# Designing a nanobody against a bacterial HEAT repeat domain-containing protein

The target is a bacterial HEAT repeat domain-containing protein: MATEKDRQIVQMLDALGAPNHSDPATRTESLLRTVGVWEVAHRLRPLLAERPAETTAFLEYLTEKHPAAADRIHILLTATKGEDKELLKREFGGD

The starting nanobody, numbered sequentially along its chain, is: EVQLVESGGGLVQAGGSLRLSCVASGISIRLKALAWYRQPPGNERDWVATIAPRRSVSADSVKGRFTVSRDNAKNTLYLQMNSLEPEDTATYYCWDFNKQIWGQGTLVTVSS

Structure prediction before any mutation:
């Protein structure tokens, strides 16, 4: 049974511009590989403000499926000032 | 309702230590990133440290002196501050990026 969480994950992958594939796990891995964690965090930032419940569900999904990437993305999302964003990008934004 | 409540601030001599607590209610902190910020008198808020589910990072200005940790069972974030200097004087806030909320803050004053 497709759950509300499953639907939210697909909607977030669509909003993040993830490549099309048959399943959400493959789409997520491809997104992370193609654009990297800094760009994913950058794209998530406005979505977190606009759609907090859906974005939070996606972040929980990432924590479960891609814990190392999720930790880096979470850290990148906590900066609110440009200086802090650049510092965290240098420390955590690379692959 | 989501709330973050900081405590543990106070007056301390330079070289001293304090541990700040941030108790969350209305949310679980287990799968979230939380951050400590500080606002020195008359200045903007500055990032201090972030903790994610499996790792943490601190700003260069406090690295080696401040340690962030969490206790998921108590739904509490901690900031251990050692080797305090007068420049660390500030109101310290915890921040939940996911909910876009700040705590009310706890004042730390470090005297010479």
């Amino acid at each position: 049974m497709a759950t509300e969480k499953d639907r939210q994950i697909v909607q977030m992958l669509d909003a993040l511009g993830a490549p099309n594939h048959s399943d959400p796990a493959t789409r997520t891995e491809s997104l992370l590989r193609t654009v990297g964690v800094w760009e994913v965090a950058h794209r998530l930032r406005p979505l977190l403000a606009e759609r907090p419940a859906e974005t939070t569900a996606f972040l929980e999904y990432l924590t479960e499926k891609h814990p190392a990437a999720a930790d880096r993305i979470h850290i990148l999302l906590t900066a609110t000032k440009g200086e802090d964003k650049e510092l965290l990008k240098r420390e955590f934004g690379g692959d | 309702e989501v709330q973050l409540v900081e405590s543990g601030g106070g007056l301390v001599q330079a070289g001293g230590s304090l541990r700040l607590s941030c108790v969350a209610s209305g949310i679980s902190i287990r799968l979230k990133a939380l951050a400590w910020y500080r606002q020195p008198p008359g200045n903007e808020r500055d990032w201090v440290a972030t903790i994610a589910p499996r790792r943490s990072v601190s700003a260069d200005s406090v690295k080696g002196r401040f340690t962030v940790s969490r206790d998921n069972a108590k739904n509490t974030l901690y900031l251990q501050m050692n080797s305090l200097e007068p420049e660390d004087t500030a109101t310290y806030y915890c921040w939940d990026f996911n909910k876009q909320i700040w705590g009310q803050g706890t004042l730390v004053t470090v005297s010479s």

All structures and binding effects described here are predicted by computation, not measured in a laboratory.

## Step 1: F97M and N98K

Both swaps fall in the nanobody's CDR3, where F97 rests against target L48, L77 and T78, and N98 also touches L48. The pair is expected to reduce affinity, so the starting design stays. No reliable complex emerges, leaving no contacts to explain the loss.

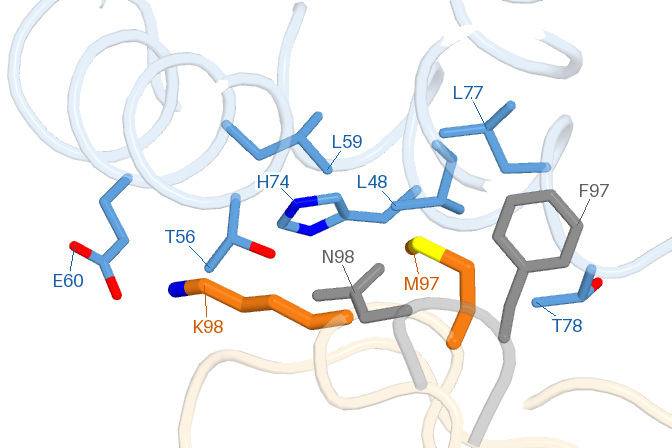
F97M and N98K near target L48, L77 and T78, with old side chains gray, new ones orange and target residues blue. Throughout, dashed lines are the polar contacts of just the one model drawn; the text counts only contacts that most of the models share.

## Step 2: V57T and N98R

In CDR2, V57 lies against target I75 and F92, while N98 meets target L48. Swapping both is expected to leave affinity about the same, and neither is kept. Threonine holds I75 but loses F92, and arginine only grazes target T56. Nanobody F97 picks up target L59 and H74, which may offset those losses.

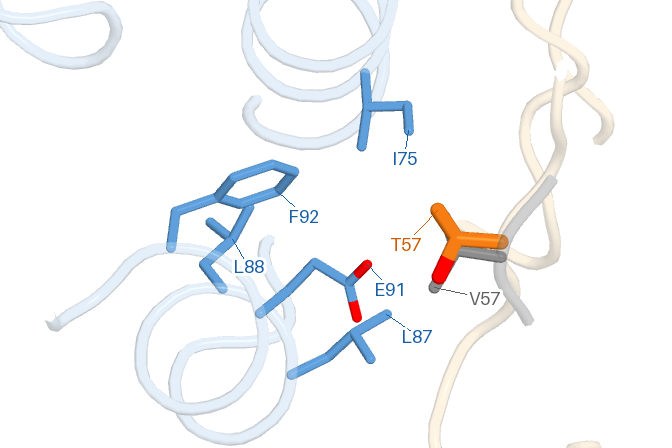
V57T beside target I75, L88 and F92.

## Step 3: P53R and R54G

In CDR2, P53 touches target H74, and R54 lies along target P67 and D71. The variant is expected to bind much as before and is set aside. Both new residues hydrogen-bond to D71 through the backbone, and R53 packs against it, perhaps making up for the contacts surrendered.

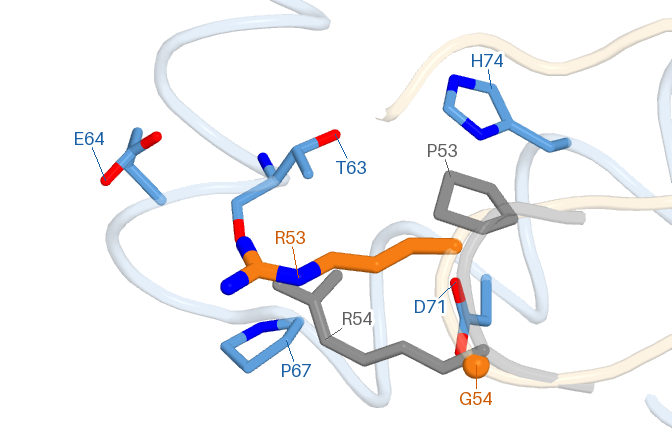
P53R and R54G near target P67, D71 and H74.

## Step 4: A33N and F97L

A33 in CDR1 sits against target H74, and F97 covers target L48, L77 and T78. Together these swaps are expected to hurt, and they are dropped. The binding mode is too uncertain to show which is responsible.

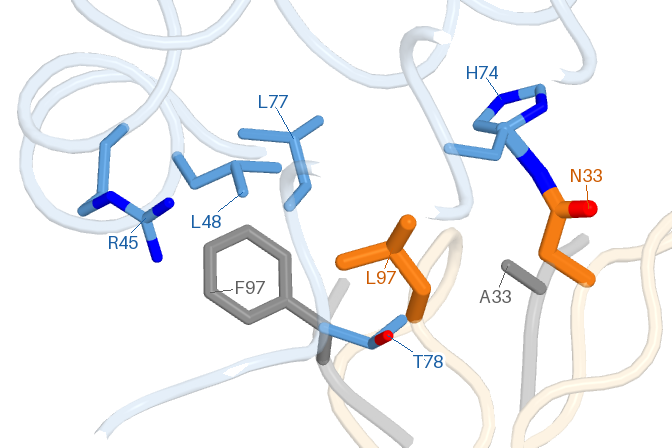
A33N and F97L near target L48, H74, L77 and T78.

## Step 5: L31A and A52F

L31 in CDR1 leans on target E60, and A52 in CDR2 fits against target D71 and I75. The result is expected to be a weaker binder, so the starting design stands. A phenyl ring may be too bulky at 52, but with no dependable structure and L31 shortened too, that is conjecture.

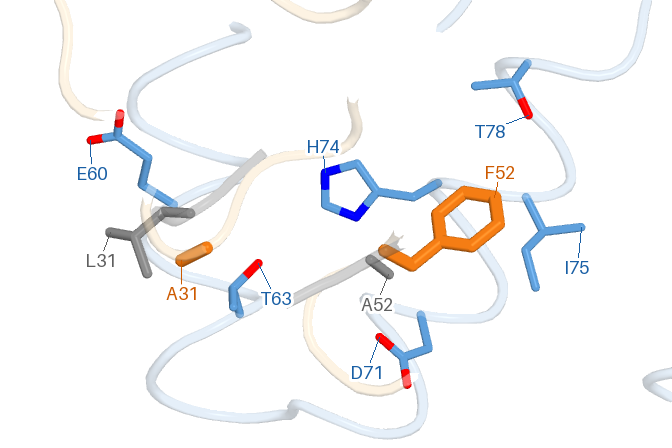
L31A and A52F near target E60, D71 and I75.

## Step 6: T50Y and R55Y

In CDR2, T50 packs against target I75 and T78 and hydrogen-bonds to the latter, while R55 stretches across target D71, I75 and F92. The tyrosines are expected to reduce affinity and are discarded. The model finds no convincing placement, so crowding by the rings is only a possibility.

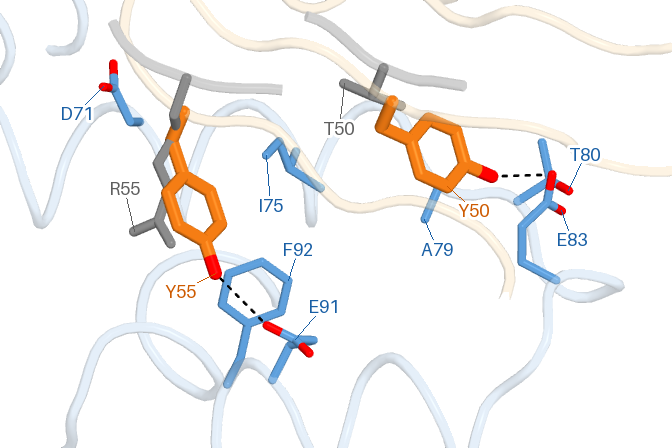
T50Y and R55Y near target D71, I75 and F92.

## Step 7: T50V and R54T

These swaps replace T50, with its hydrogen bond to target T78, and R54, which touches target P67 and D71. They are expected to hurt and are not kept. The complex is again uncertain. Valine resembles threonine but lacks its hydroxyl, so the missing bond is a plausible cause, though R54T could contribute.

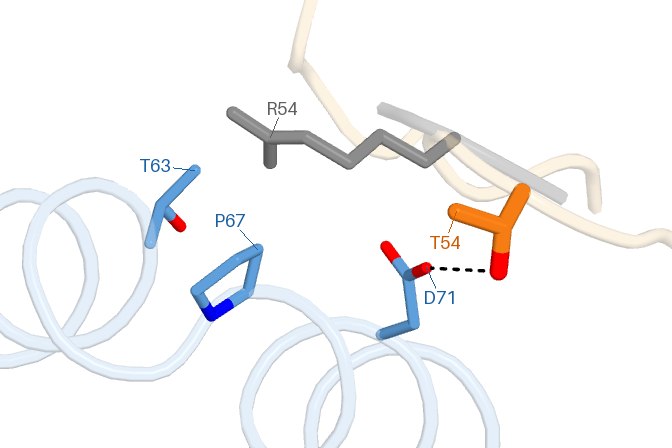
R54T near target T63, P67 and D71.

## Step 8: N98Y

Here only N98, which touches target L48, changes. Tyrosine is expected to neither help nor hurt, and the starting design remains the best so far. The ring reaches target L59 and H74 and hydrogen-bonds to the histidine, apparently exchanging one contact for others of similar worth.

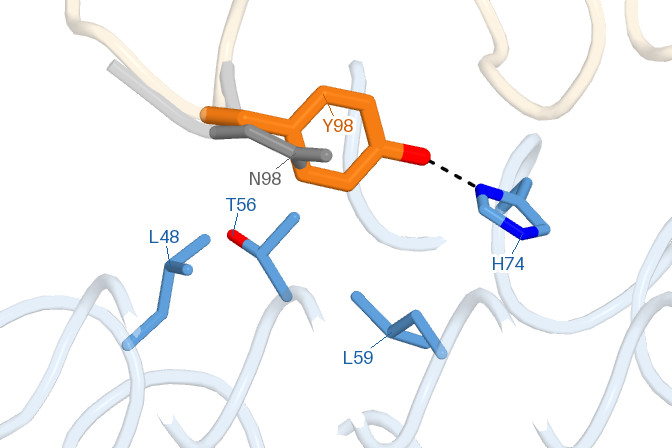
N98Y among target L48, L59 and H74.

## Step 9: K32H and R55I

K32 in CDR1 has no lasting contact with the target, whereas R55 spans target D71, I75 and F92. This pair is expected to enhance affinity and gives a new best design so far.

H32 hydrogen-bonds to target E60, and I55 keeps the arginine's partners. Nanobody L31 gains target T63, while A52 loses I75. Isoleucine may suit the greasy I75 and F92 surface because it covers it without bringing a charge, but the gain could belong to either swap.

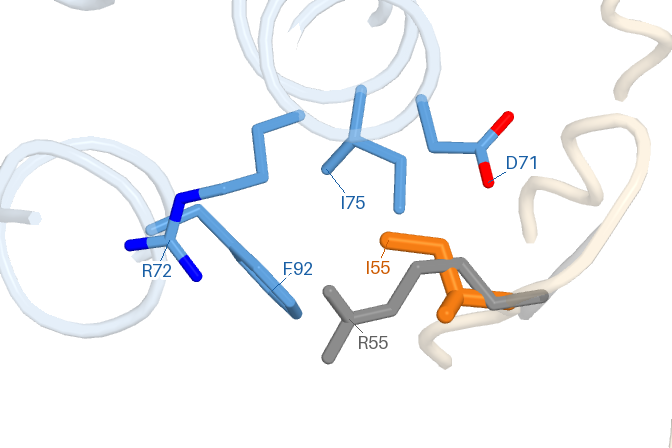
R55I against target D71, I75 and F92.

## Step 10: A52V

In the best design so far, A52 touches only target D71. Valine is expected to make a much stronger binder and is carried forward.

V52 retains D71 and regains target I75. Elsewhere, nanobody L31, I55 and Q100 lose contact with target T63, D71 and L48, respectively. The likely explanation is that valine's extra methyl groups fill a gap against the helix, burying nonpolar surface without the bulk of the phenylalanine in step 5.

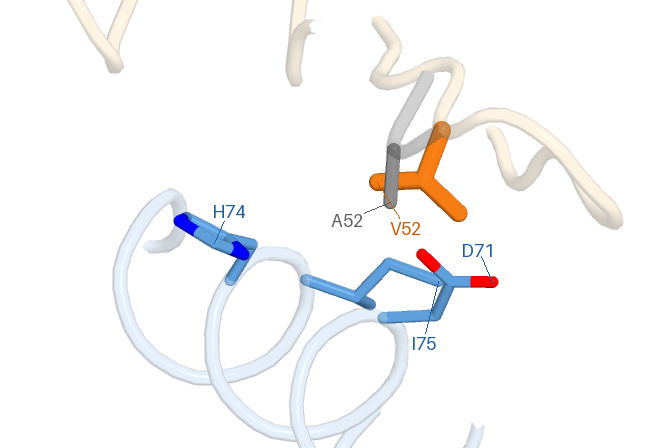
A52V against target D71, H74 and I75.

## Step 11: F97N

F97 now nestles among target L48, L59, H74 and L77. Asparagine is expected to make little difference to affinity, so phenylalanine stays. N97 hydrogen-bonds to H74 and touches target T78. Nanobody N98 and Q100 move onto H74 and L48, while framework D60 leaves target L87. A polar bond and help from neighbors seem able to replace the ring's packing.

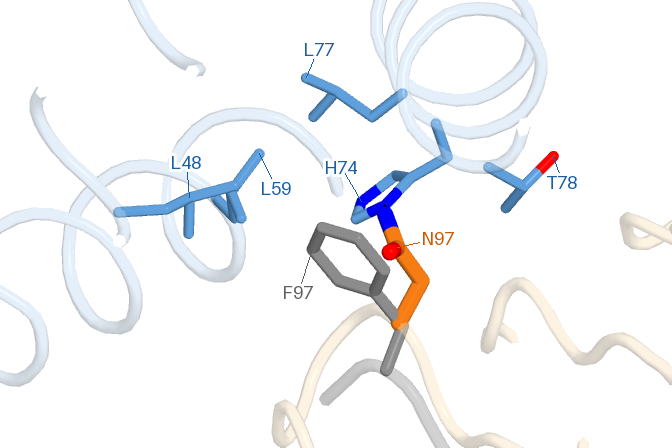
F97N among target L48, L59, H74, L77 and T78.

## Step 12: A33V and P53R

A33 rests on target H74, and P53 now only brushes target D71. These swaps are expected to help, and both enter the best design so far.

V33 stays on H74, and R53 forms a salt bridge with D71. Nanobody I55 regains D71, while T50 loses target I75. Charge pairing and a fuller fit at 33 are both plausible reasons. P53R brought no net gain in step 3, but there it came with R54G, in a different background, and made no salt bridge.

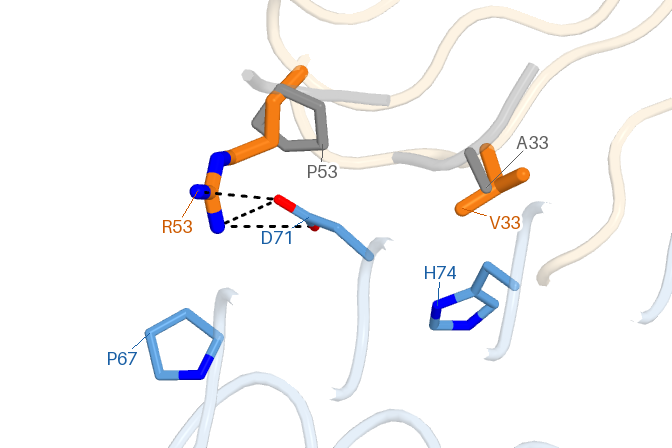
A33V and P53R near target D71 and H74.

## Step 13: F97W and N98Y

F97 contacts target L48, L59, H74 and L77, while N98 skims target T56 and E60. The larger aromatics are expected to reduce affinity sharply and are rejected.

W97 trades L59 for target T78. Y98 reaches E60, H74 and target T63, hydrogen-bonding to the last. Framework Y37 and W47 gain hydrogen bonds to target T78 and T80, but I55 loses target D71, D60 loses target L87, and nanobody K63 loses its salt bridge to target E91. The added bulk may shift the whole nanobody. N98Y alone was neutral earlier, which casts suspicion on tryptophan or the combination.

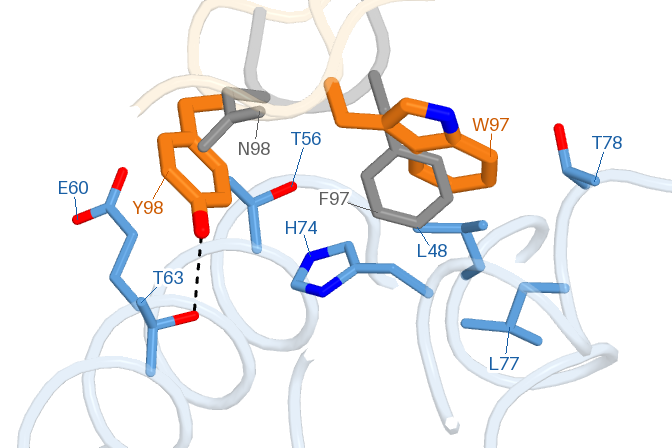
F97W and N98Y near target L48, E60, T63, H74 and L77.

## Step 14: S58V

S58 in CDR2 makes only glancing contact with target L87. Valine is expected to leave binding essentially unchanged and is not adopted. It is just as remote from L87, probably too far for added hydrophobicity to matter.

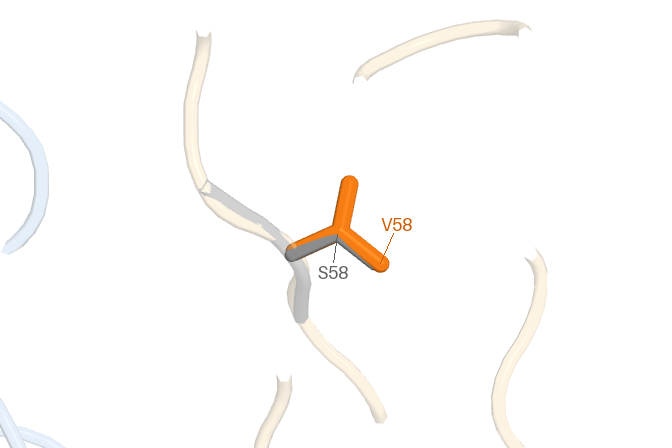
S58V, with no target residue near enough to be drawn.

## Step 15: R53H and Q100I

R53 makes the salt bridge to target D71, and Q100 in CDR3 lies against target T56. Replacing both is expected to give a much weaker binder, so neither swap survives. H53 offers D71 only a hydrogen bond, I100 scarcely reaches target L48 and T56, and nanobody I55 slips off D71 and target I75. A mostly neutral histidine is probably a poor substitute for arginine, although Q100I may share the cost.

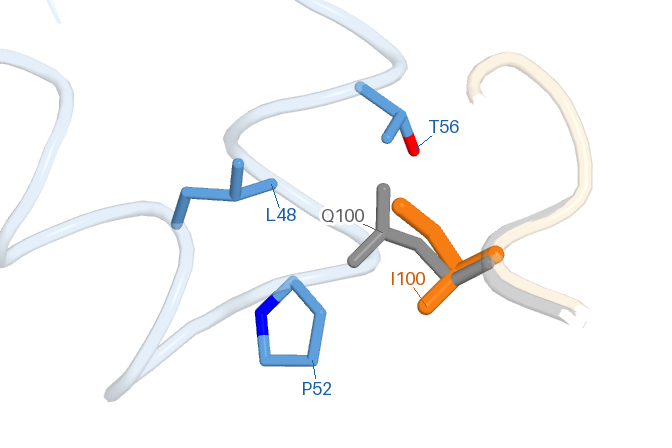
Q100I near target L48, P52 and T56.

## Step 16: A59L

A59, at the end of CDR2, lightly touches target D84 and L87. Leucine is expected to hurt, and alanine is retained. The new side chain merely grazes D84. Extra grease beside an acid may be unhelpful, but such faint contacts explain little.

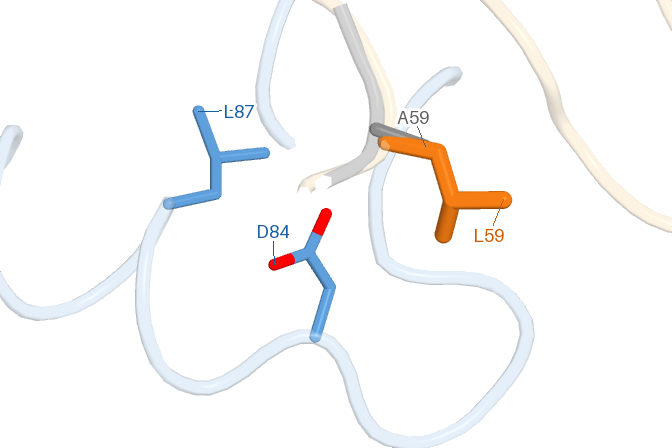
A59L near target D84 and L87.

## Step 17: V33D

V33 packs against target H74. Aspartate is expected to reduce affinity greatly and is discarded. D33 still touches H74 and even hydrogen-bonds to it, but brings a negative charge close to target D71. Nanobody I55 loses D71 and target I75, and D60 loses target L87, although Y37 and W47 gain bonds to target T78 and T80. Repulsion between the acids probably outweighs the new hydrogen bonds.

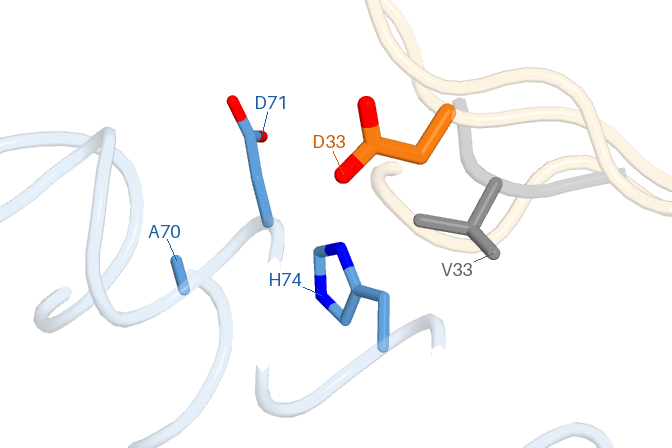
V33D beside target D71 and H74.

## Step 18: R53N and N98H

R53 pairs with target D71, while N98 sits loosely by target T56 and E60. These swaps are expected to hurt badly, and the best design so far stands. N53 only hydrogen-bonds to D71, H98 brushes T56, E60 and target H74, and nanobody I55 loses D71. As in step 15, a large loss accompanies removal of the salt bridge, which implicates position 53 without isolating it.

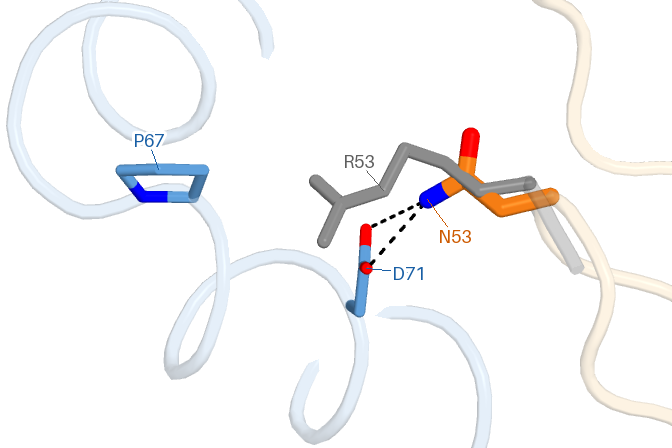
R53N near target P67 and D71.

## The resulting design

The best design overall comes from step 12 and carries K32H, A33V, A52V, R53 in place of proline (P53R), and R55I. Its interface is modelled with confidence, and it is expected to be a much stronger binder than the starting nanobody.

Its sequence is: EVQLVESGGGLVQAGGSLRLSCVASGISIRLHVLAWYRQPPGNERDWVATIVRRISVSADSVKGRFTVSRDNAKNTLYLQMNSLEPEDTATYYCWDFNKQIWGQGTLVTVSS

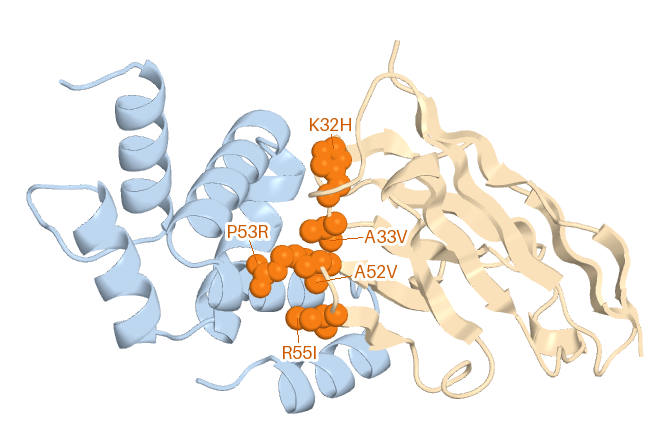
The whole final complex, with the target pale blue, the nanobody pale orange and side chains that differ from the start as orange spheres.

## What this target wants from a binder

The predictions favor a close fit along the target helix bearing D71, H74, I75 and T78. Compact nonpolar side chains suit it: nanobody V33 on H74, V52 on D71 and I75, and I55 reaching from those to target F92. Valine at 52 has the clearest support, since it was tested alone. D71 appears to want a positive partner, supplied by nanobody R53, and T78 a hydrogen-bonding one, supplied by T50. The bond from H32 to target E60 is not evident in the final model, so its value is less certain.

Around this core, nanobody F97 covers target L48, L59, H74 and L77, though asparagine does about as well, and V57 covers target L88 and F92. The framework contributes too: Y37 bonds to the backbone of target T78, W47 packs on target T78, D84 and L88, and D46 and K63 form salt bridges with target K81 and E91.

The predictions argue against an acid at nanobody position 33 and leucine at 59. More tentatively, because the swaps came in pairs, they disfavor neutral replacements for R53, losing the hydroxyl at 50, and large rings at 50, 52 and 55 or a tryptophan and tyrosine together at 97 and 98. The single swaps tried at 58 and 98 offer no predicted gain.